# Tuning a minibinder against a GIY-YIG domain protein

The target is a GIY-YIG domain-containing protein from Bacillales, possibly just one domain of it.

Target sequence: MGLKDILGKLAKRAIEEAPNLMAKAAAEASKRQVEFEKRSPSNSSSFRQKQGEKTYGGFTLDQWDKRWMRLGKLEDLTVENLKPYNKSIGLYKATENGTVKYIGRAIEYNNGGFRKRLRDYVRPSDSGRTHQSGQSMKANAVNLVISILIVGNSAAQVETVKELEKAMIQRYGSVSEIWNVQRN

Starting binder: GLTEDEEFALFLAARQPPEVRERILAMSDAEAGDEVLRLLEDYKANEEDYEGLYSPEGFEEFRRQFREIRRQ

The predicted pose of the binder on its target:
């Protein structure tokens, strides 16, 4: 058995475990940062000022913005290929030709997580869920690439997801026309 | 064990789109090994295209968790 056989086996194992590994990694890093801040409150304040940014679950907005994972075209996301994200929560963003068009959240860690949220945009004929953002997503699905930002897999991270969503909408809305800003 | 580059290639493979991940799962083990090494070379040649998919903290936690899974 050669090195490539071993590496290939391990790659398949990593792929099968990826959603859990990414969610656990994000949750553990956030937990470590929160515990550090509790032990040294004044140091936490200095630390945030030194970096010039607020933190979300222990990471700055810039740090979160570097953790997006590309999933692929919205039209290609099936129940089967999204199944690994059944319990994962966080943000998703839709990009057209390199420009972010929409940012949303998945917080249903017990009810399909990212899988259910993203499938609601592409289900045949029965997707009457949201007319404004859903219509824009559905009408442009052939050109939209979806990336996700996995924040966690439990109730403990839901408020962090909501706060991070607001910050990301503000960030991307300040540099391009996104559909979130055009709602209402 | 694996080199850091090889561990990073596994990390990249785990972050691929679902259709790419499914294709890798369908390959033979040797073909999958070749494919993830190609992903690493593509990453090195095109790092700007991968911005936002990598953080040192994320990679380090992946390494720790995956090493734990390998012991099982």
């Amino acid at each position: 058995m050669g090195l490539k056989d071993i590496l290939g086996k391990l790659a398949k194992r990593a792929i099968e475990e990826a959603p859990n590994l990414m969610a656990k990694a994000a949750a553990e890093a956030s937990k470590r940062q929160v515990e550090f801040e509790k032990r040294s409150p004044s140091n936490s304040s200095s630390f945030r000022q030194k970096q010039g940014e607020k933190t979300y679950g222990g990471f700055t907005l810039d740090q979160w913005d570097k953790r997006w994972m590309r999933l692929g075209k919205l039209e290609d996301l099936t129940v089967e290929n999204l199944k690994p994200y059944n319990k994962s929560i966080g943000l998703y963003k839709a990009t057209e030709n390199g420009t972010v068009k929409y940012i949303g959240r998945a917080i249903e860690y017990n009810n399909g997580g990212f899988r259910k949220r993203l499938r609601d945009y592409v289900r045949p004929s029965d997707s009457g869920r949201t007319h404004q953002s859903g219509q824009s997503m559905k009408a442009n699905a052939v050109n939209l690439v979806i990336s996700i930002l996995i924040v966690g897999n439990s109730a403990a991270q839901v408020e962090t997801v909501k706060e991070l969503e607001k910050a990301m909408i503000q960030r991307y809305g300040s540099v391009s026309e996104i559909w979130n800003v055009q709602r209402n | 064990g694996l080199t850091e580059d090889e561990e990073f290639a596994l990390f990249l493979a785990a972050r691929q789109p679902p259709e790419v991940r499914e294709r890798i799962l369908a390959m033979s083990d040797a073909e999958a090994g070749d494919e993830v090494l190609r992903l690493l070379e593509d990453y090195k040649a095109n790092e700007e295209d991968y911005e936002g998919l990598y953080s040192p903290e994320g990679f380090e936690e992946f390494r720790r968790q995956f090493r734990e899974i390998r012991r099982q």

The binder is a 72-residue minibinder with four helices, and it begins with no settled position on the target. All structures and binding changes here are computed, not measured. Each round makes replacements in the incumbent, the best design so far.

## D29E, L37M, Y54W and I69V

What do D29E, L37M, Y54W and I69V do to predicted affinity? Nothing meaningful. These conservative replacements in helix 3, the following loop and helix 4 preserve each side chain's character. The binder still cannot be placed reliably, and the starting design remains the incumbent.

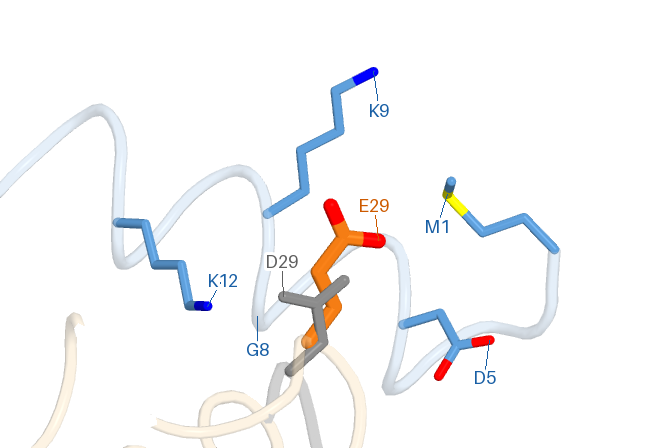
D29E beside target D5, K9 and K12, with the old side chain gray, the new one orange and target residues blue. In every panel, a dashed line is a polar contact in that particular model; the text follows the consensus of the predictions, so the two can differ.

## I24Q, A32G and Q65V

Is the variant with I24Q, A32G and Q65V predicted to bind better, worse or the same? About the same. Helix 2 gains a polar group, helix 3 loses a methyl and helix 4 gains a hydrophobic branch. No dependable pose emerges, and the incumbent stays.

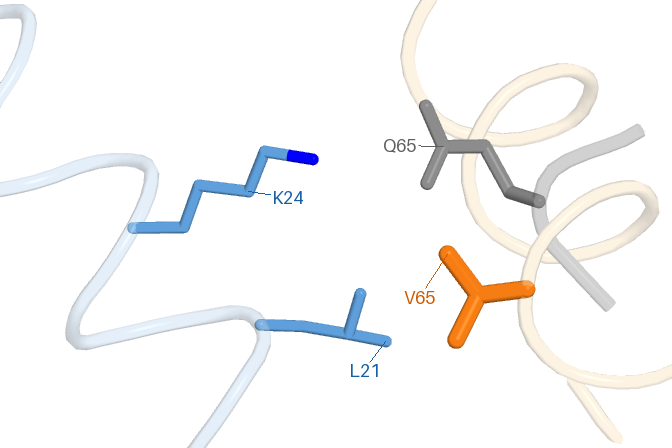
Q65V with target L21 and K24.

## P18E, L25V, Y54H and Q65N

Do P18E, L25V, Y54H and Q65N make predicted binding worse? No, it is comparable. Helix 2 acquires a charge, and the side chains at 25, 54 and 65 shrink. With placement still uncertain, there are no contacts to interpret, and nothing is kept.

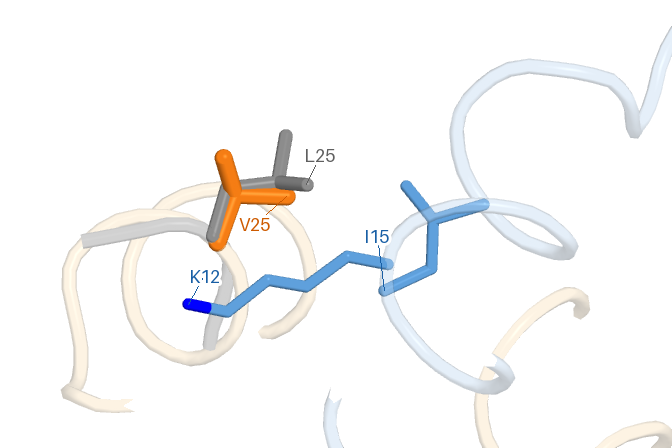
L25V with target K12 and I15.

## L2M, L10A, A13K and A30L

True or false: L2M, L10A, A13K and A30L together loosen predicted binding. True, so they are dropped. Helix 1 loses a leucine and gains a charge, which might spoil a hydrophobic face. Neither design docks convincingly, however, so the cause remains open.

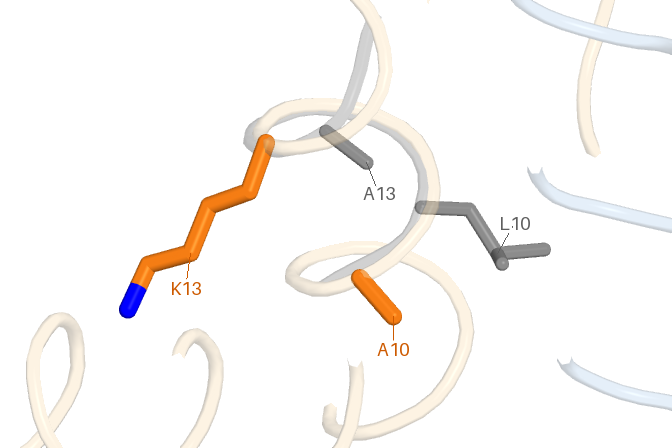
L10A and A13K, with no target residue near enough to draw.

## A30R, A32Q, G33Q and I69Q

How do A30R, A32Q, G33Q and I69Q affect predicted affinity? They lower it. Three small helix 3 residues become long and polar, and helix 4 loses a hydrophobic side chain. Crowding is conceivable, but there is no reliable pose to check. The incumbent stands.

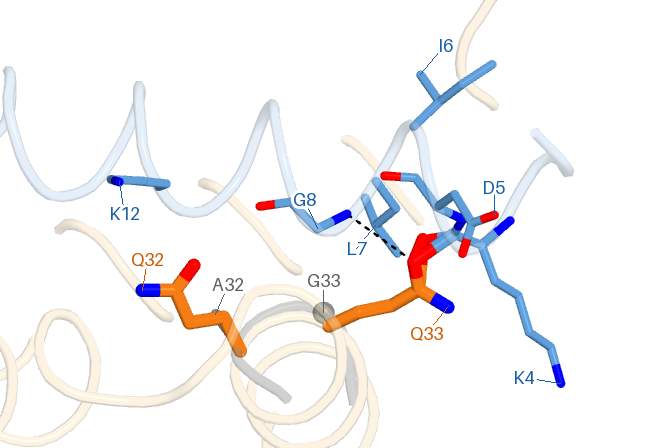
G33Q and A32Q with target K4, D5, L7, G8 and K12.

## G58F

Does G58F make modelled binding better, worse or the same? Better, and this variant becomes the incumbent. Glycine offers no side chain at this spot in helix 4, whereas phenylalanine lies against target M22, A25 and A26. The binder now has a well-defined pose. Small alanines leave room on a helix surface, and the ring probably anchors the binder by covering them.

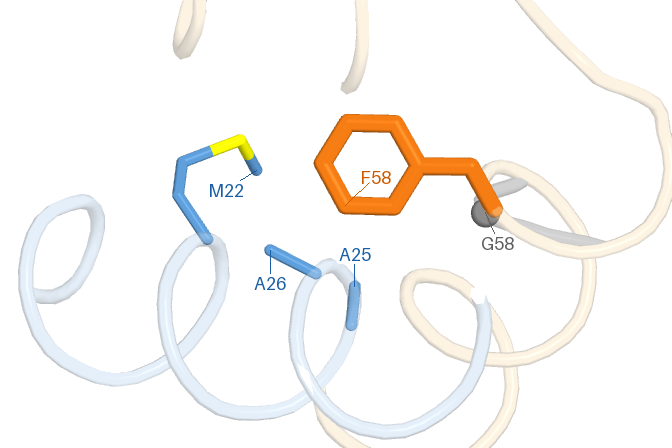
G58F with target M22, A25 and A26.

## L25W

Is the L25W variant expected to bind worse than the incumbent? Yes, worse, and it is discarded. In helix 2, binder L25 rests against target K12, I15 and E16. With tryptophan, the pose becomes uncertain again. Leucine seems to suit the space around I15 and the carbon stems of its charged neighbors, where a rigid double ring may not fit.

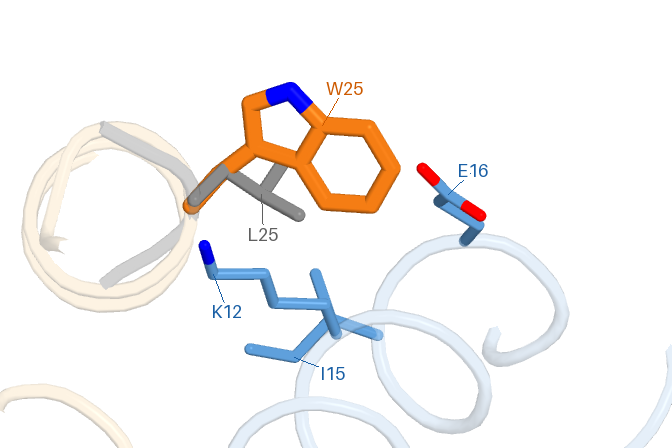
L25W with target K12, I15 and E16.

## V20Y, L25E and E51F

True or false: the variant with V20Y, L25E and E51F is predicted to bind less tightly. True, and the incumbent stays. The pose moves, and binder E25 only grazes target K12, losing leucine's contacts with I15 and E16. Binder Y20 newly reaches target I15 and binder I24 meets K12, while loop position 51 stays unengaged. Trading leucine for an acid near target E16 is a plausible cause, though it is not isolated.

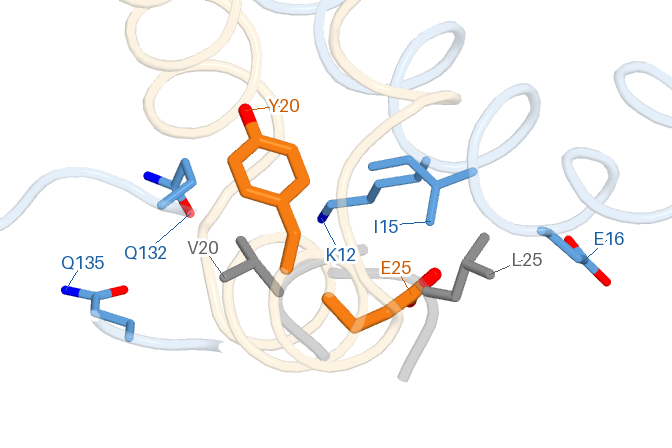
L25E and V20Y with target K12, I15 and E16.

## L10Q

What does L10Q do to predicted affinity? It lowers it sharply, and is rejected. Binder L10, in helix 1, nestles against target L7, L10 and A11, and with glutamine the binder no longer docks reliably. A polar amide is probably a poor partner for this wholly hydrophobic patch.

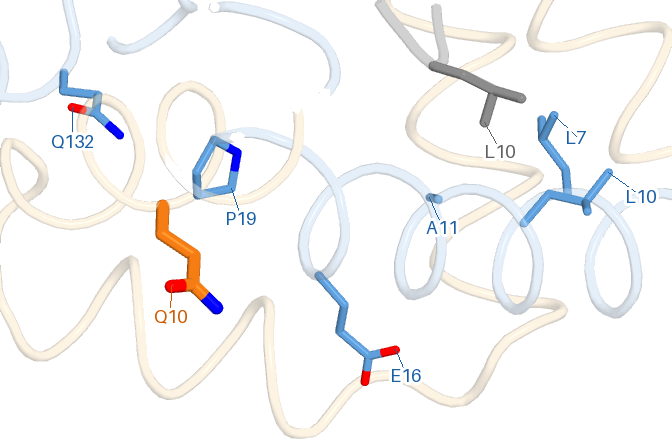
L10Q with target L7, L10 and A11.

## R15L, E51D and S55L

Is the variant with R15L, E51D and S55L better, worse or the same in predicted binding? Far better, and all three enter the incumbent. In helix 1, leucine keeps arginine's contact with target M22 without bringing a charge to it. In the loop, where neither old residue made lasting contact, D51 brushes target K66 and L55 lies against target Q63 and R67.

Binder F58 also leaves M22 and gains target A29 and F59, and binder E57 reaches F59 too. Broader nonpolar packing may explain the gain, but no single replacement can claim it.

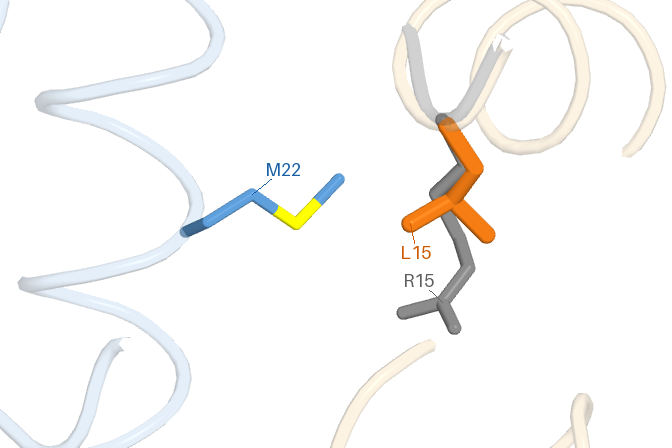
R15L with target M22.

## F58D

Is the F58D variant worse in modelled binding? Yes, far worse, so phenylalanine stays. The ring sits among target A26, A29, F59, W64 and R67, while aspartate holds none of them. The binder shifts, losing contacts with target Q63, R70 and L71. New polar links, from binder D42 to target R123 and binder D49 to target R115, do not compensate. Like the original glycine, aspartate presumably cannot fill this largely hydrophobic pocket.

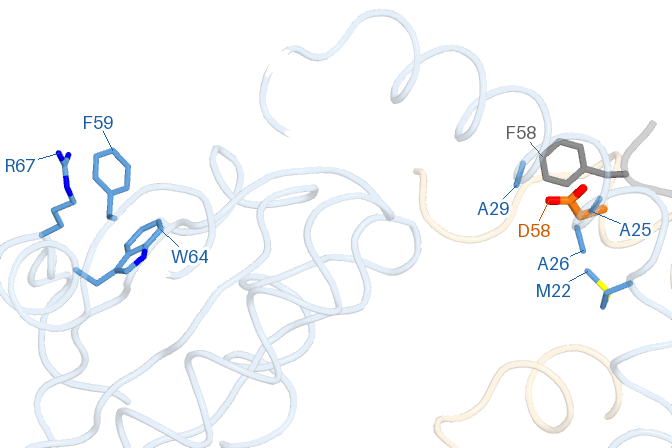
F58D with target A26, A29, F59, W64 and R67.

## L53N

True or false: L53N weakens predicted binding. True, and it is set aside. Both leucine and asparagine at this loop position merely skim target K66 and R67, and binder E61 even gains a contact with target R32. The contacts do not explain the decline.

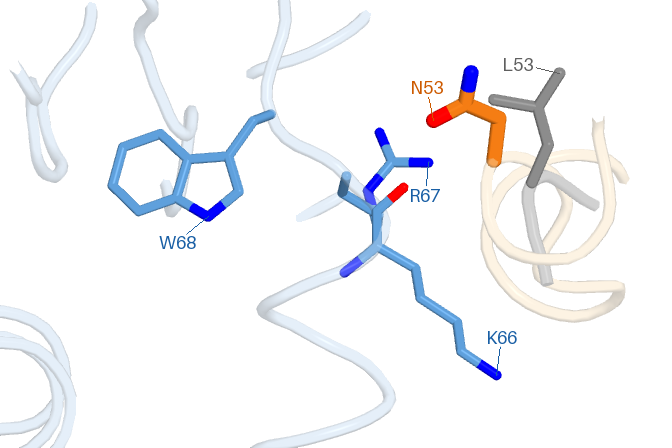
L53N with target K66, R67 and W68.

## L37D, G52V and L53I

What happens to predicted affinity with L37D, G52V and L53I? It falls steeply, and none is kept. In helix 3, leucine's packing against target L7 dwindles to a faint touch with aspartate. In the loop, V52 loses glycine's slight contact with target K66, though I53 packs there more fully than leucine did. A charge beside L7 or a stiffer loop could each be responsible.

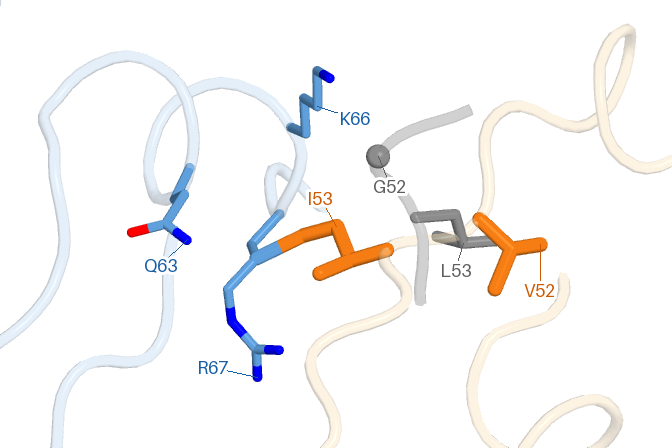
L53I and G52V with target Q63, K66 and R67.

## L15A, D34S and L55H

Do L15A, D34S and L55H leave predicted binding better, worse or the same? Far worse, so the incumbent holds. Binder A15 scarcely reaches target M22, which leucine covered. In helix 3, S34 makes a hydrogen bond to target K4 in place of aspartate's salt bridge. Binder H55 meets target F59 instead of Q63 and R67. Despite some new packing elsewhere, several contacts erode together, and their costs cannot be separated.

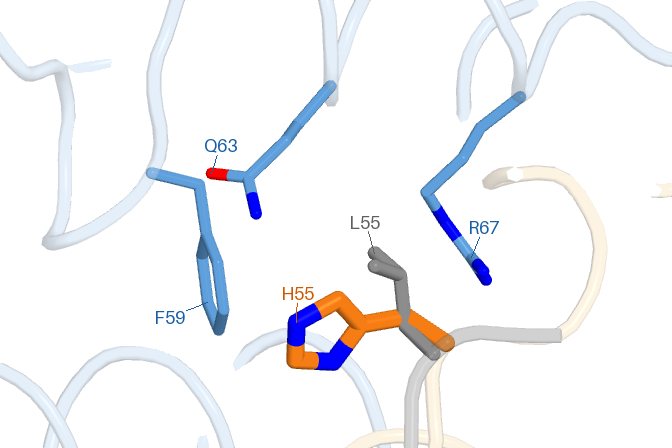
L55H with target F59, Q63 and R67.

## R21G, E48A, E57Q and I69L

Is the variant with R21G, E48A, E57Q and I69L predicted to bind worse? No, it is better, and all four join the incumbent. In helix 2, G21 gives up most of arginine's contact with target I15, while position 48 in helix 3 remains unengaged. In helix 4, Q57 still meets target F59, and L69 retains both the packing on target E17 and L21 and a backbone hydrogen bond with R13.

The replaced positions reveal no obvious gain. Elsewhere, binder A32 reaches target K12 and binder E61 reaches R32, so a subtle resettling may help.

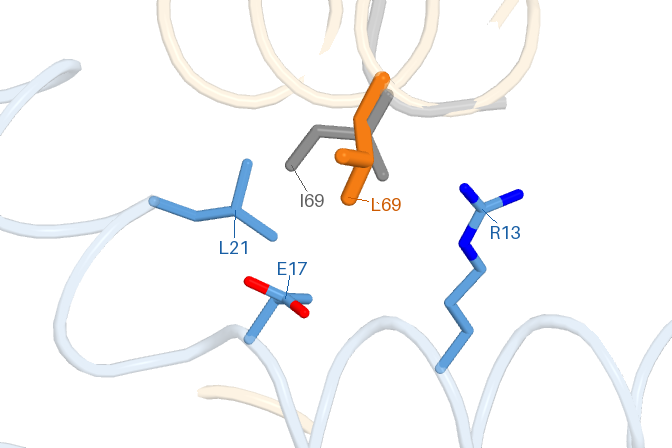
I69L with target R13, E17 and L21.

## A13V, L69F and R70V

True or false: A13V, L69F and R70V loosen predicted binding. False; it is roughly equal, and the incumbent stays. Binder V13 meets target I15 just as alanine did. F69 keeps target E17 and L21 but trades the hydrogen bond with R13 for packing. V70 only brushes target L10 and R13, whereas arginine packed on L10. Small gains and losses may cancel.

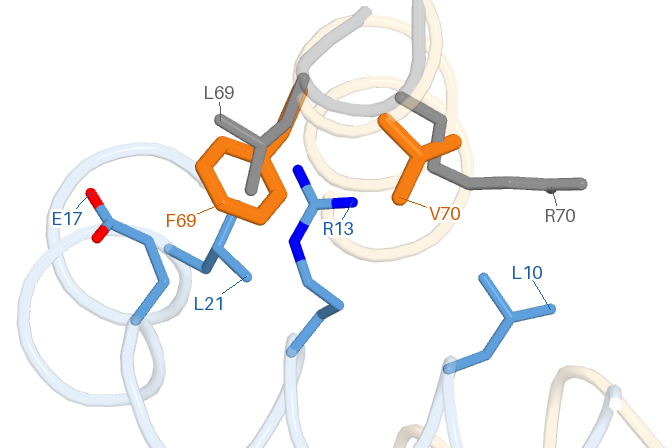
L69F and R70V with target L10, R13, E17 and L21.

## What this target wants

The best design carries R15L, R21G, E48A, E51D, S55L, E57Q, G58F and I69L. It is predicted to bind far better than the start, with a well-defined interface.

Final binder: GLTEDEEFALFLAALQPPEVGERILAMSDAEAGDEVLRLLEDYKANEADYDGLYLPQFFEEFRRQFRELRRQ

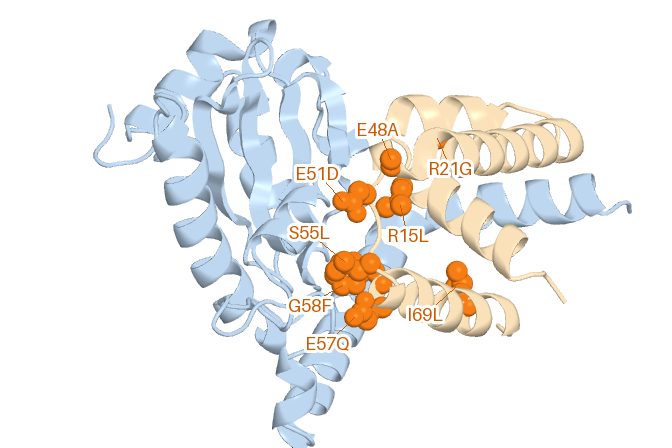
The final complex, with the target pale blue, the binder pale orange and side chains that differ from the start as orange spheres.

The predictions favor hydrophobic coverage of the target's N-terminal helical stretch, from about L7 to A29, extending to F59 and W64. The clearest evidence comes from single replacements. Binder position 58 wants a large nonpolar group such as phenylalanine, position 10 wants leucine against target L7, L10 and A11, and position 25 prefers leucine beside target I15. Leucine also beats asparagine at 53, for unclear reasons.

Grouped replacements give more tentative support to binder leucines at 15 against target M22, at 37 against L7, and at 55 near F59 and Q63. Binder F62 and F66 add packing around target L21, though neither is varied. The model also pairs binder acids with target bases: E19 with R70, D29 with K12, D34 with K4 and E61 with R32.

The predictions argue against polar or charged replacements at the hydrophobic contacts, against leaving position 58 without a side chain, and against a residue as bulky as tryptophan at 25.